The target is ribosome-binding factor A from Moorella thermoacetica.

Target sequence: MAVTARNQRVAEEMKKEIARIIRDEVKDPRLEAGLVSVTGVELSNDRHYAKVYVSIYGDEEARNQAMEGLARATSFIRREIGQRLSLRYTPEITFKLDVSIEHGDHINRLLARVRAGEYADE

Starting nanobody, numbered sequentially along the chain: QLQLVESGGGLVQAGGSLRLSCTASGSTAVMGWFRQGPGKEREFVAVIAVRGGYTYYVDSVKGRFTISRDNAKNTLYLQMNSLKSEDTAVYYCAASKSSFIDYFRYWGKGTRVTVSS

Folding the sequences together gives this model.
């Protein structure tokens, strides 16, 4: 069964909110060894499970530290998502390293978001 | 709130060098340089992870520009060598208090660099 348009909208909202939560609320120094970006959310058809893809820019130690920091913050992030999106059931969250994203392309897209007004600058 | 103050801009001949500075009023996790040329959109130049030291540059400046920090002075630098006319722009310092690079909350007012031929 194909993923519905509703699930796609929920996944996109989760992506935006997870990025905000990590940016604003997660104070783990393991995340500071490199640069972090949330690149996607893959939501199961029943919306019980979410894979959250992240890119980590840095050496292998920076990637390991960042993934450990995200793993330690998972319960907090899940709770925040449930509250912020008013979900009937909040998906279980697992972070996955995304190794497919070109570094320069992602950084250039950040600038494009600022121009289009999608960037929350506050 | 975190404030960023740039300095070091000026007029320089092509092939010359300049060093830009940016002093932050508080702690940061990521700092970077962006620039906006005449009639152009703001573009990324370079970024540094404050704690880990990871750096990344746009292709057009690799080998010519070096981003660095003096942690004791809480100051970011951009050493610009072999300057070209297309490097003419207002250069902006940007920062985030998290290592999340999809968002730079804090920006300086910019410093102008003009490269004459």
């Amino acid at each position: 069964m194909a993923v519905t348009a509703r699930n796609q909208r929920v996944a996109e909202e989760m992506k935006k909110e997870i990025a905000r939560i990590i940016r604003d609320e997660v104070k783990d120094p393991r995340l500071e060894a490199g640069l972090v970006s949330v690149t996607g959310v893959e939501l199961s058809n029943d919306r019980h499970y979410a894979k959250v893809y992240v890119s980590i820019y840095g050496d292998e130690e920076a990637r390991n530290q960042a993934m450990e920091g995200l793993a330690r913050a998972t319960s907090f992030i899940r709770r925040e998502i449930g509250q912020r999106l008013s979900l009937r059931y909040t998906p279980e969250i697992t972070f996955k390293l995304d190794v497919s994203i070109e570094h320069g392309d992602h950084i250039n897209r950040l600038l494009a978001r600022v121009r289009a007004g999608e960037y929350a600058d506050e | 709130q975190l404030q960023l103050v740039e300095s070091g801009g000026g007029l320089v001949q092509a092939g010359g060098s300049l060093r830009l500075s940016c002093t932050a009023s508080g702690s940061t996790a990521v700092m970077g340089w962006f620039r906006q040329g005449p009639g152009k959109e703001r573009e990324f130049v370079a970024v540094i992870a404050v704690r880990g030291g990871y750096t990344y540059y746009v292709d057009s400046v690799k080998g010519r520009f070096t981003i660095s920090r003096d942690n004791a002075k809480n100051t970011l630098y951009l050493q610009m060598n072999s300057l070209k006319s297309e490097d003419t722009a207002v250069y902006y310092c940007a920062a985030s208090k998290s290592s999340f690079i999809d968002y730079f909350r804090y920006w300086g007012k910019g410093t102008r660099v003009t490269v004459s031929s």

Every structure and outcome here is a computed prediction, and none comes from a measurement.

Q: What does Asp102→Asn do to the starting nanobody?

A: The modelled interaction gets weaker. Asp102 hydrogen-bonds to the target's Ser37, while the asparagine design cannot be placed reliably on the target. The negative charge may matter, but there are no new contacts to check that against. Asp102 stays.

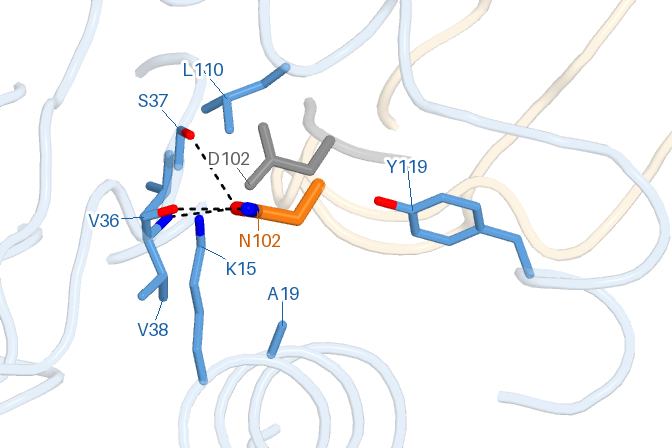
Asp102→Asn near the target's Ser37 and Val38, with the old side chain in gray, the new one in orange and target residues in blue. Dashes in these pictures mark polar contacts in a single prediction; the discussion ignores those that don't recur across predictions.

Q: How does the nanobody respond to Ser99→Pro?

A: It is predicted to bind more tightly. Ser99 hydrogen-bonds to the backbone of the target's Leu31. Proline gives that up and rests against the target's Leu31, Glu32 and Val36, keeping the backbone-to-backbone hydrogen bond with Val36. Its ring probably fills this spot better and may stiffen the loop. This becomes the best design so far.

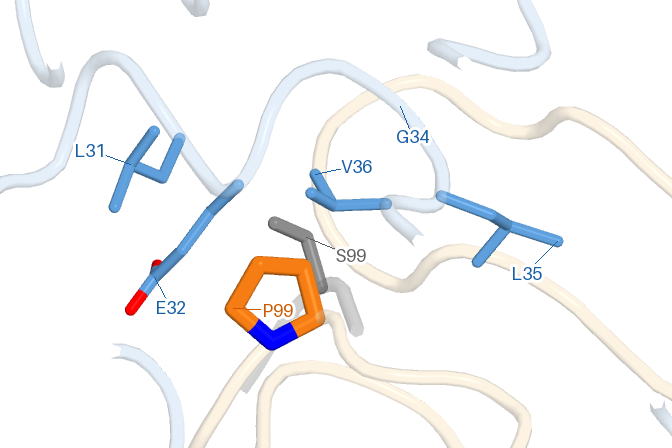
Ser99→Pro beside the target's Leu31, Glu32 and Val36.

Q: With Pro99 in place, what about Ser98→Glu?

A: This is a predicted loss. Glutamate touches the target's Arg23, as serine does, and adds a salt bridge to its Lys27. However, the nanobody's Ala29, Pro99 and Ile101 all lose some packing, which suggests that accommodating the longer side chain disturbs the fit elsewhere. Ser98 stays.

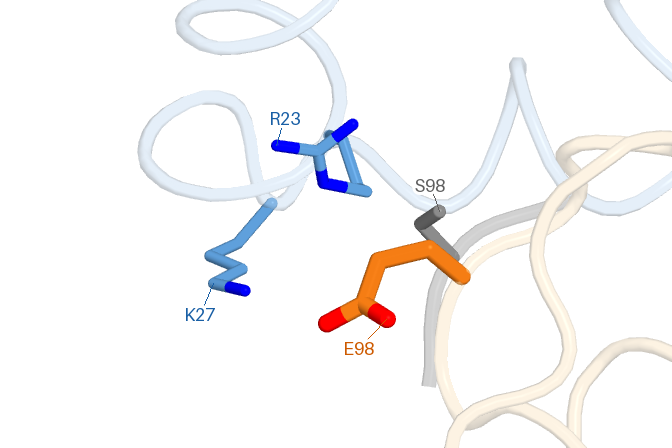
Ser98→Glu with the target's Arg23 and Lys27.

Q: What follows from Tyr103→Phe?

A: Predicted binding is about level with the best design so far. Either ring lies against the target's Arg23 and Tyr119, so the hydroxyl appears to contribute little. The substitution is not carried forward.

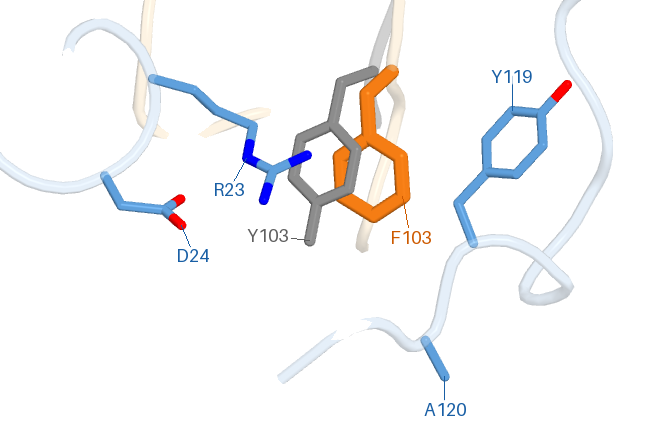
Tyr103→Phe near the target's Arg23 and Tyr119.

Q: How does Pro99→Gly compare with the best design so far?

A: It is inferior by the score. Proline sits against the target's Leu31, Glu32 and Val36, whereas the glycine design yields no trustworthy bound structure. Glycine has no side chain to pack and makes a loop more flexible, and either could be responsible. Pro99 is kept.

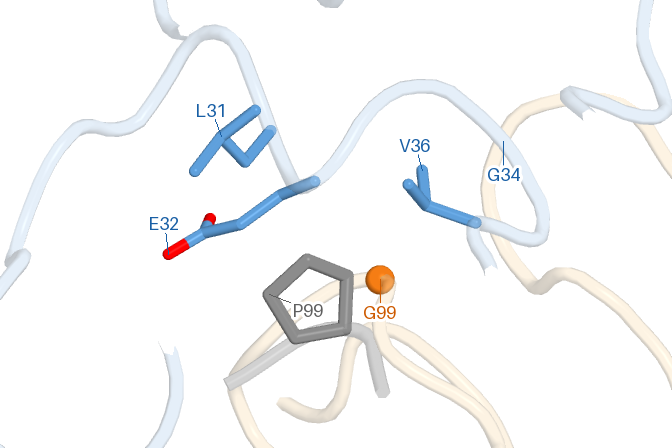
Pro99→Gly alongside the target's Leu31, Glu32 and Val36.

Q: What is the effect of Phe100→Trp?

A: The design is predicted to bind more weakly. Phe100 contacts Ala19 and Arg23 on a target helix, and Val36, Ser37 and Val38 on a target strand. Tryptophan covers much the same patch, trading Ala19 for Ile22. The larger ring may fit awkwardly, though the contacts alone do not explain the loss. Phe100 remains.

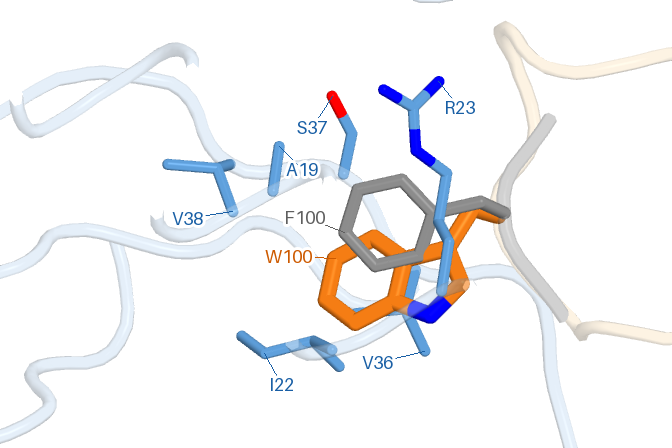
Phe100→Trp among the target's Ala19, Ile22, Arg23 and Val38.

Q: And Tyr56→Val?

A: The modelled interaction hardly changes. Tyr56 leans on the target's Ile107 and Asn108 and hydrogen-bonds to the latter. Valine touches Ile107 and Leu111 on that helix, while the nanobody's Phe44 picks up contact with Asn108. The new packing may offset the lost hydrogen bond. Tyr56 is retained.

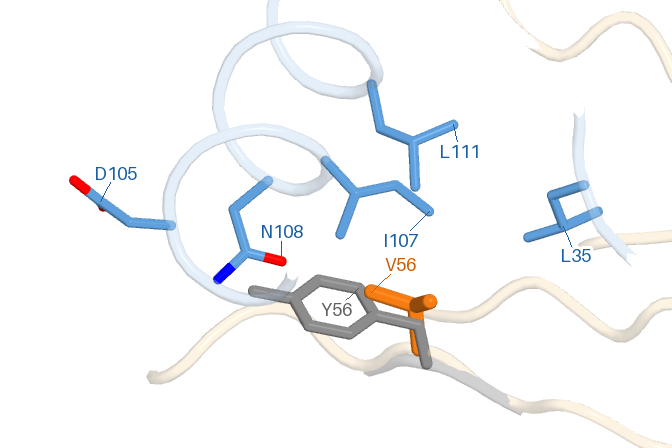
Tyr56→Val by the target's Ile107, Asn108 and Leu111.

Q: What happens with Phe100→Asn?

A: By the score, it roughly ties the best design so far. Of the ring's packing partners on the target, asparagine keeps only Arg23, but it hydrogen-bonds to the backbone of Val36. The nanobody's Asp102 also gains packing and a hydrogen bond to the target's Ser37. Polar contacts seem able to compensate for the ring, though the design keeps Phe100.

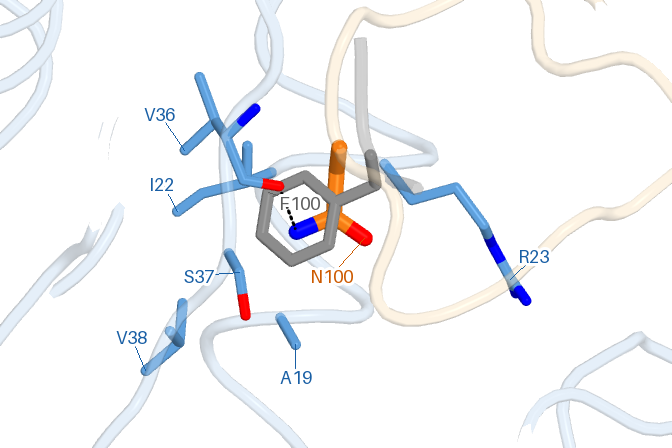
Phe100→Asn with the target's Arg23, Val36 and Ser37.

Q: How does Tyr106→Asn fare?

A: There is no clear predicted gain or loss. Tyr106 only grazes the target's Glu122, and asparagine makes no lasting contact, so this position looks peripheral. Tyr106 stays.

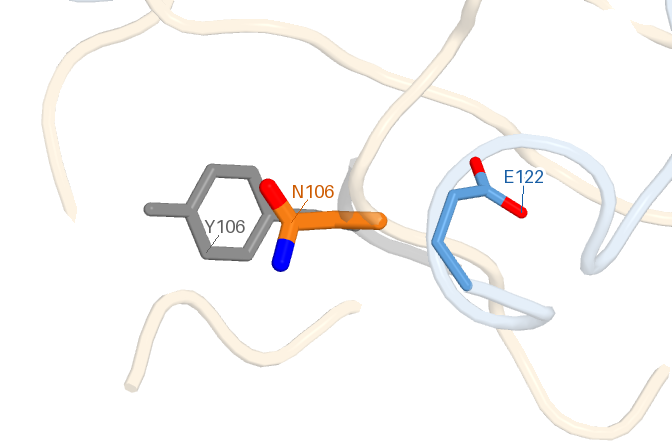
Tyr106→Asn and the target's Glu122.

Q: What does Ser96→Asn do?

A: The modelled interaction gets much stronger. Ser96 has no consistent contact with the target, but asparagine reaches its Arg23. Elsewhere, the nanobody's Ser98 gains a hydrogen bond to the backbone of target Ile22, Arg51 a salt bridge with target Glu32, and Val47 contact with target Leu35, although Phe100 leaves target Val36. The slightly longer side chain may help seat the whole loop. This is now the best design so far, carrying Asn96 and Pro99.

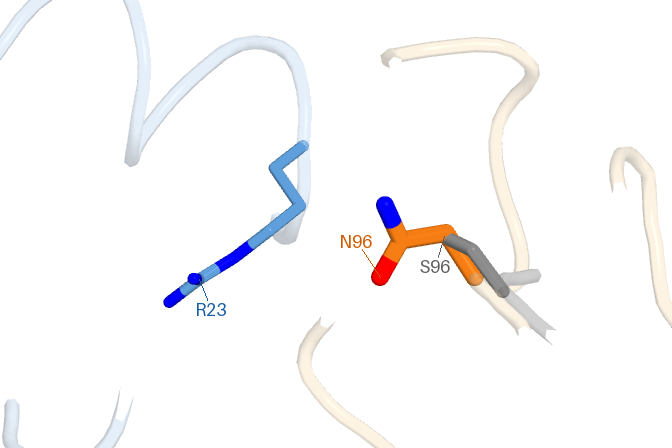
Ser96→Asn next to the target's Arg23.

Q: On that design, what comes of Asp102→Thr?

A: The substitution is predicted to diminish binding. Here Asp102 hydrogen-bonds to the target's Ser37 and the backbone of Val38. Threonine instead touches the target's Leu110 and forms a backbone hydrogen bond with its Ala120. The nanobody's Arg105 also loses its salt bridge to target Asp24. The new contacts seem a poor exchange for aspartate's hold on the strand, and Asp102 stays.

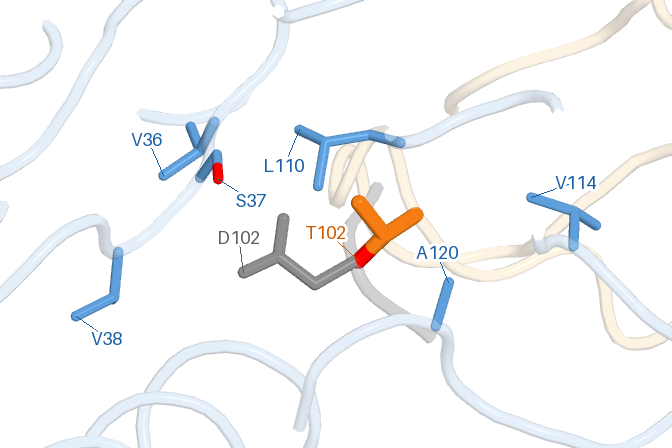
Asp102→Thr near the target's Ser37, Val38, Leu110 and Ala120.

Q: What about reversing a charge with Arg105→Asp?

A: The result is a predicted loss. Arg105 forms a salt bridge with the target's Asp24 while lying near its positive Arg23. Aspartate inverts this, pairing with Arg23 beside the negative Asp24. Meanwhile the nanobody's Asn96 loses touch with Arg23, and Ser98 loses its hydrogen bond to target Ile22. Since each version has both attraction and repulsion, those neighboring losses may be the real cost. Arg105 is kept.

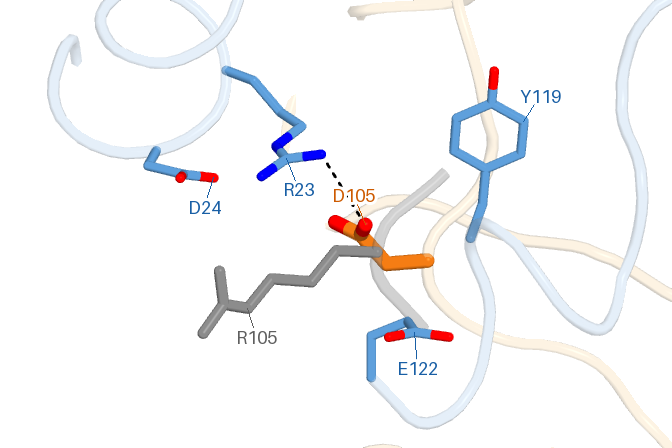
Arg105→Asp with the target's Arg23 and Asp24.

Q: How does the design respond to Asn96→Trp?

A: It is predicted to bind far more weakly. Asn96 rests on the target's Arg23, but with tryptophan no dependable binding arrangement emerges. Too much bulk is a plausible cause, though the contacts cannot confirm it. Asn96 remains.

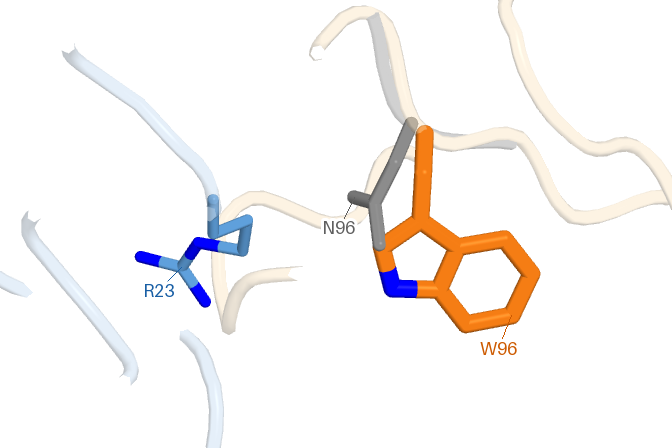
Asn96→Trp, overlaid on the earlier design's pose, beside the target's Arg23.

Q: What is the effect of Ser98→Asp?

A: The modelled interaction gets much weaker. Ser98 now hydrogen-bonds to the backbone of the target's Ile22 and Arg23, whereas the placement of the aspartate design is uncertain. A hydroxyl can donate a hydrogen bond to a backbone carbonyl and a carboxylate cannot, which may be why acidic residues fare poorly here. The substitution is dropped.

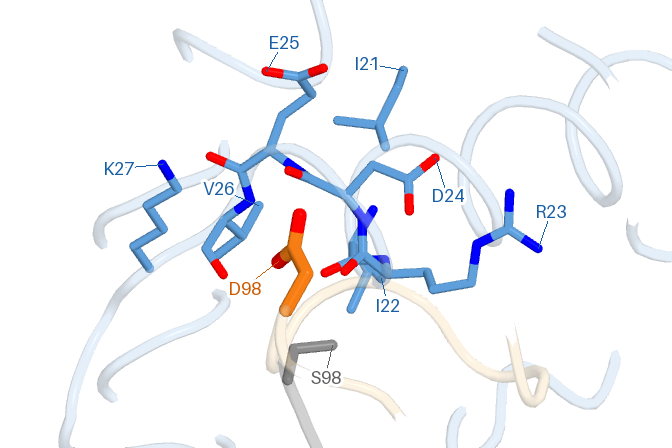
Ser98→Asp, overlaid on the earlier design's pose, near the target's Ile22, Arg23 and Asp24.

Q: What is the effect of Ser98→Thr?

A: It is predicted to boost binding greatly. Threonine keeps serine's hydrogen bonds to the backbone of the target's Ile22 and Arg23, and extends its packing from Arg23 to Lys27. The nanobody's Gly52 also gains a backbone hydrogen bond with target Glu32, and Pro99 reaches target Leu35. Keeping the hydroxyl while adding a methyl group probably gives a snugger fit. Thr98 joins Asn96 and Pro99 in the best design so far.

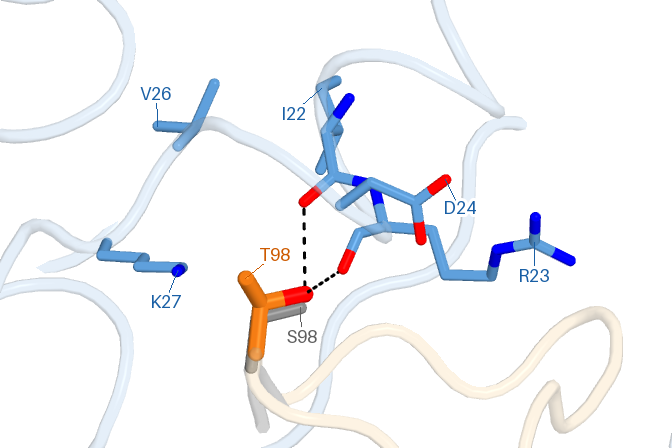
Ser98→Thr beside the target's Ile22, Arg23 and Lys27.

Q: How does Tyr54→Phe compare with that design?

A: Predicted binding stays about the same. Both rings contact the target's Leu35 and Tyr57, and only tyrosine reaches its Gly58. The ring appears to matter more than the hydroxyl. Tyr54 is retained.

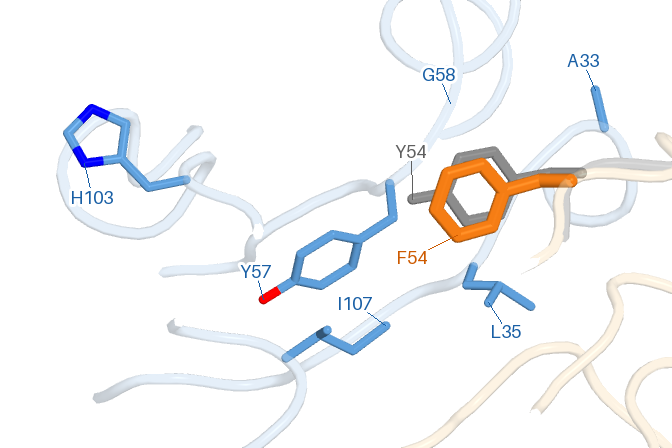
Tyr54→Phe by the target's Leu35, Tyr57 and Gly58.

Q: What happens with Asp102→Ile?

A: The design is far inferior by the score. Isoleucine still touches the target's Ser37 and Leu110, but its side chain cannot make aspartate's hydrogen bonds to Ser37 and the Val38 backbone. The bond between the nanobody's Gly52 and target Glu32 disappears too. Hydrophobic contact apparently cannot replace polar bonding at this strand, and Asp102 stays.

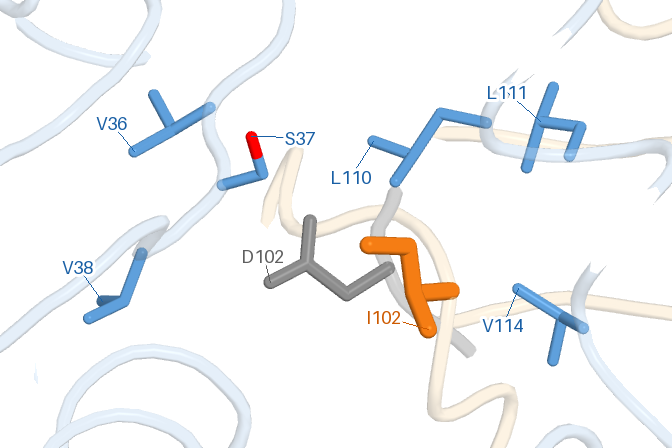
Asp102→Ile with the target's Ser37, Val38 and Leu110.

Q: What does Ala49→Ile do?

A: It brings a large predicted loss. Both side chains contact the target's Gly34 and Leu35, but other parts of the nanobody let go: Gly52 of target Glu32, Tyr54 of target Tyr57, and Pro99 of target Leu35. New contacts from its Arg51 and Phe104 do not appear to compensate. The bulkier side chain probably wedges closely fitting surfaces apart. Ala49 is kept.

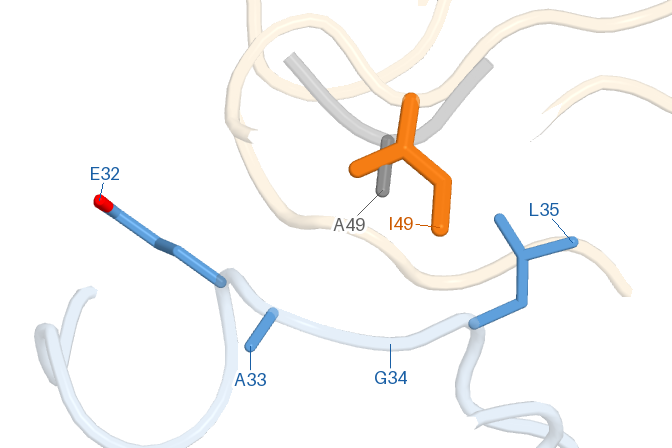
Ala49→Ile near the target's Glu32, Gly34 and Leu35.

The best design overall combines Ser96→Asn, Ser98→Thr and Ser99→Pro, and is predicted to bind far more tightly than the starting nanobody, with a confidently modelled interface.

Final sequence: QLQLVESGGGLVQAGGSLRLSCTASGSTAVMGWFRQGPGKEREFVAVIAVRGGYTYYVDSVKGRFTISRDNAKNTLYLQMNSLKSEDTAVYYCAANKTPFIDYFRYWGKGTRVTVSS

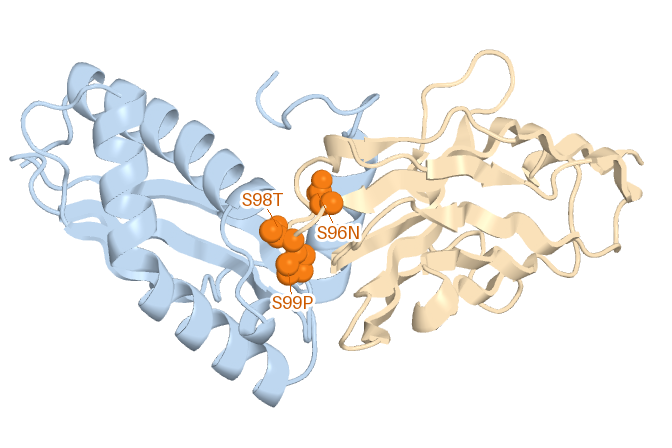
The final complex, with the target in pale blue, the nanobody in pale orange and the side chains that differ from the start as orange spheres.

The predictions favor a binder whose loop at positions 96 to 105 holds both the target's helix around Arg23 and its strand from Leu35 to Val38. On the helix side, they prefer a modest polar side chain, asparagine, at 96, threonine's hydroxyl and methyl at 98, and arginine at 105 to pair with target Asp24. On the strand side, they favor proline at 99, which shares backbone bonding to target Val36 with the binder's Ile101, and a hydrogen-bonding aspartate at 102. Outside the loop, a small alanine at 49 suits the close approach to the target's Gly34 and Leu35.

The predictions leave more freedom elsewhere in the binder, tolerating phenylalanine at 54 or 103, valine at 56, and asparagine at 100 or 106. They argue against extra bulk at 49, tryptophan at 96 or 100, acidic residues at 98 or 105, glycine at 99, and giving up the carboxylate at 102.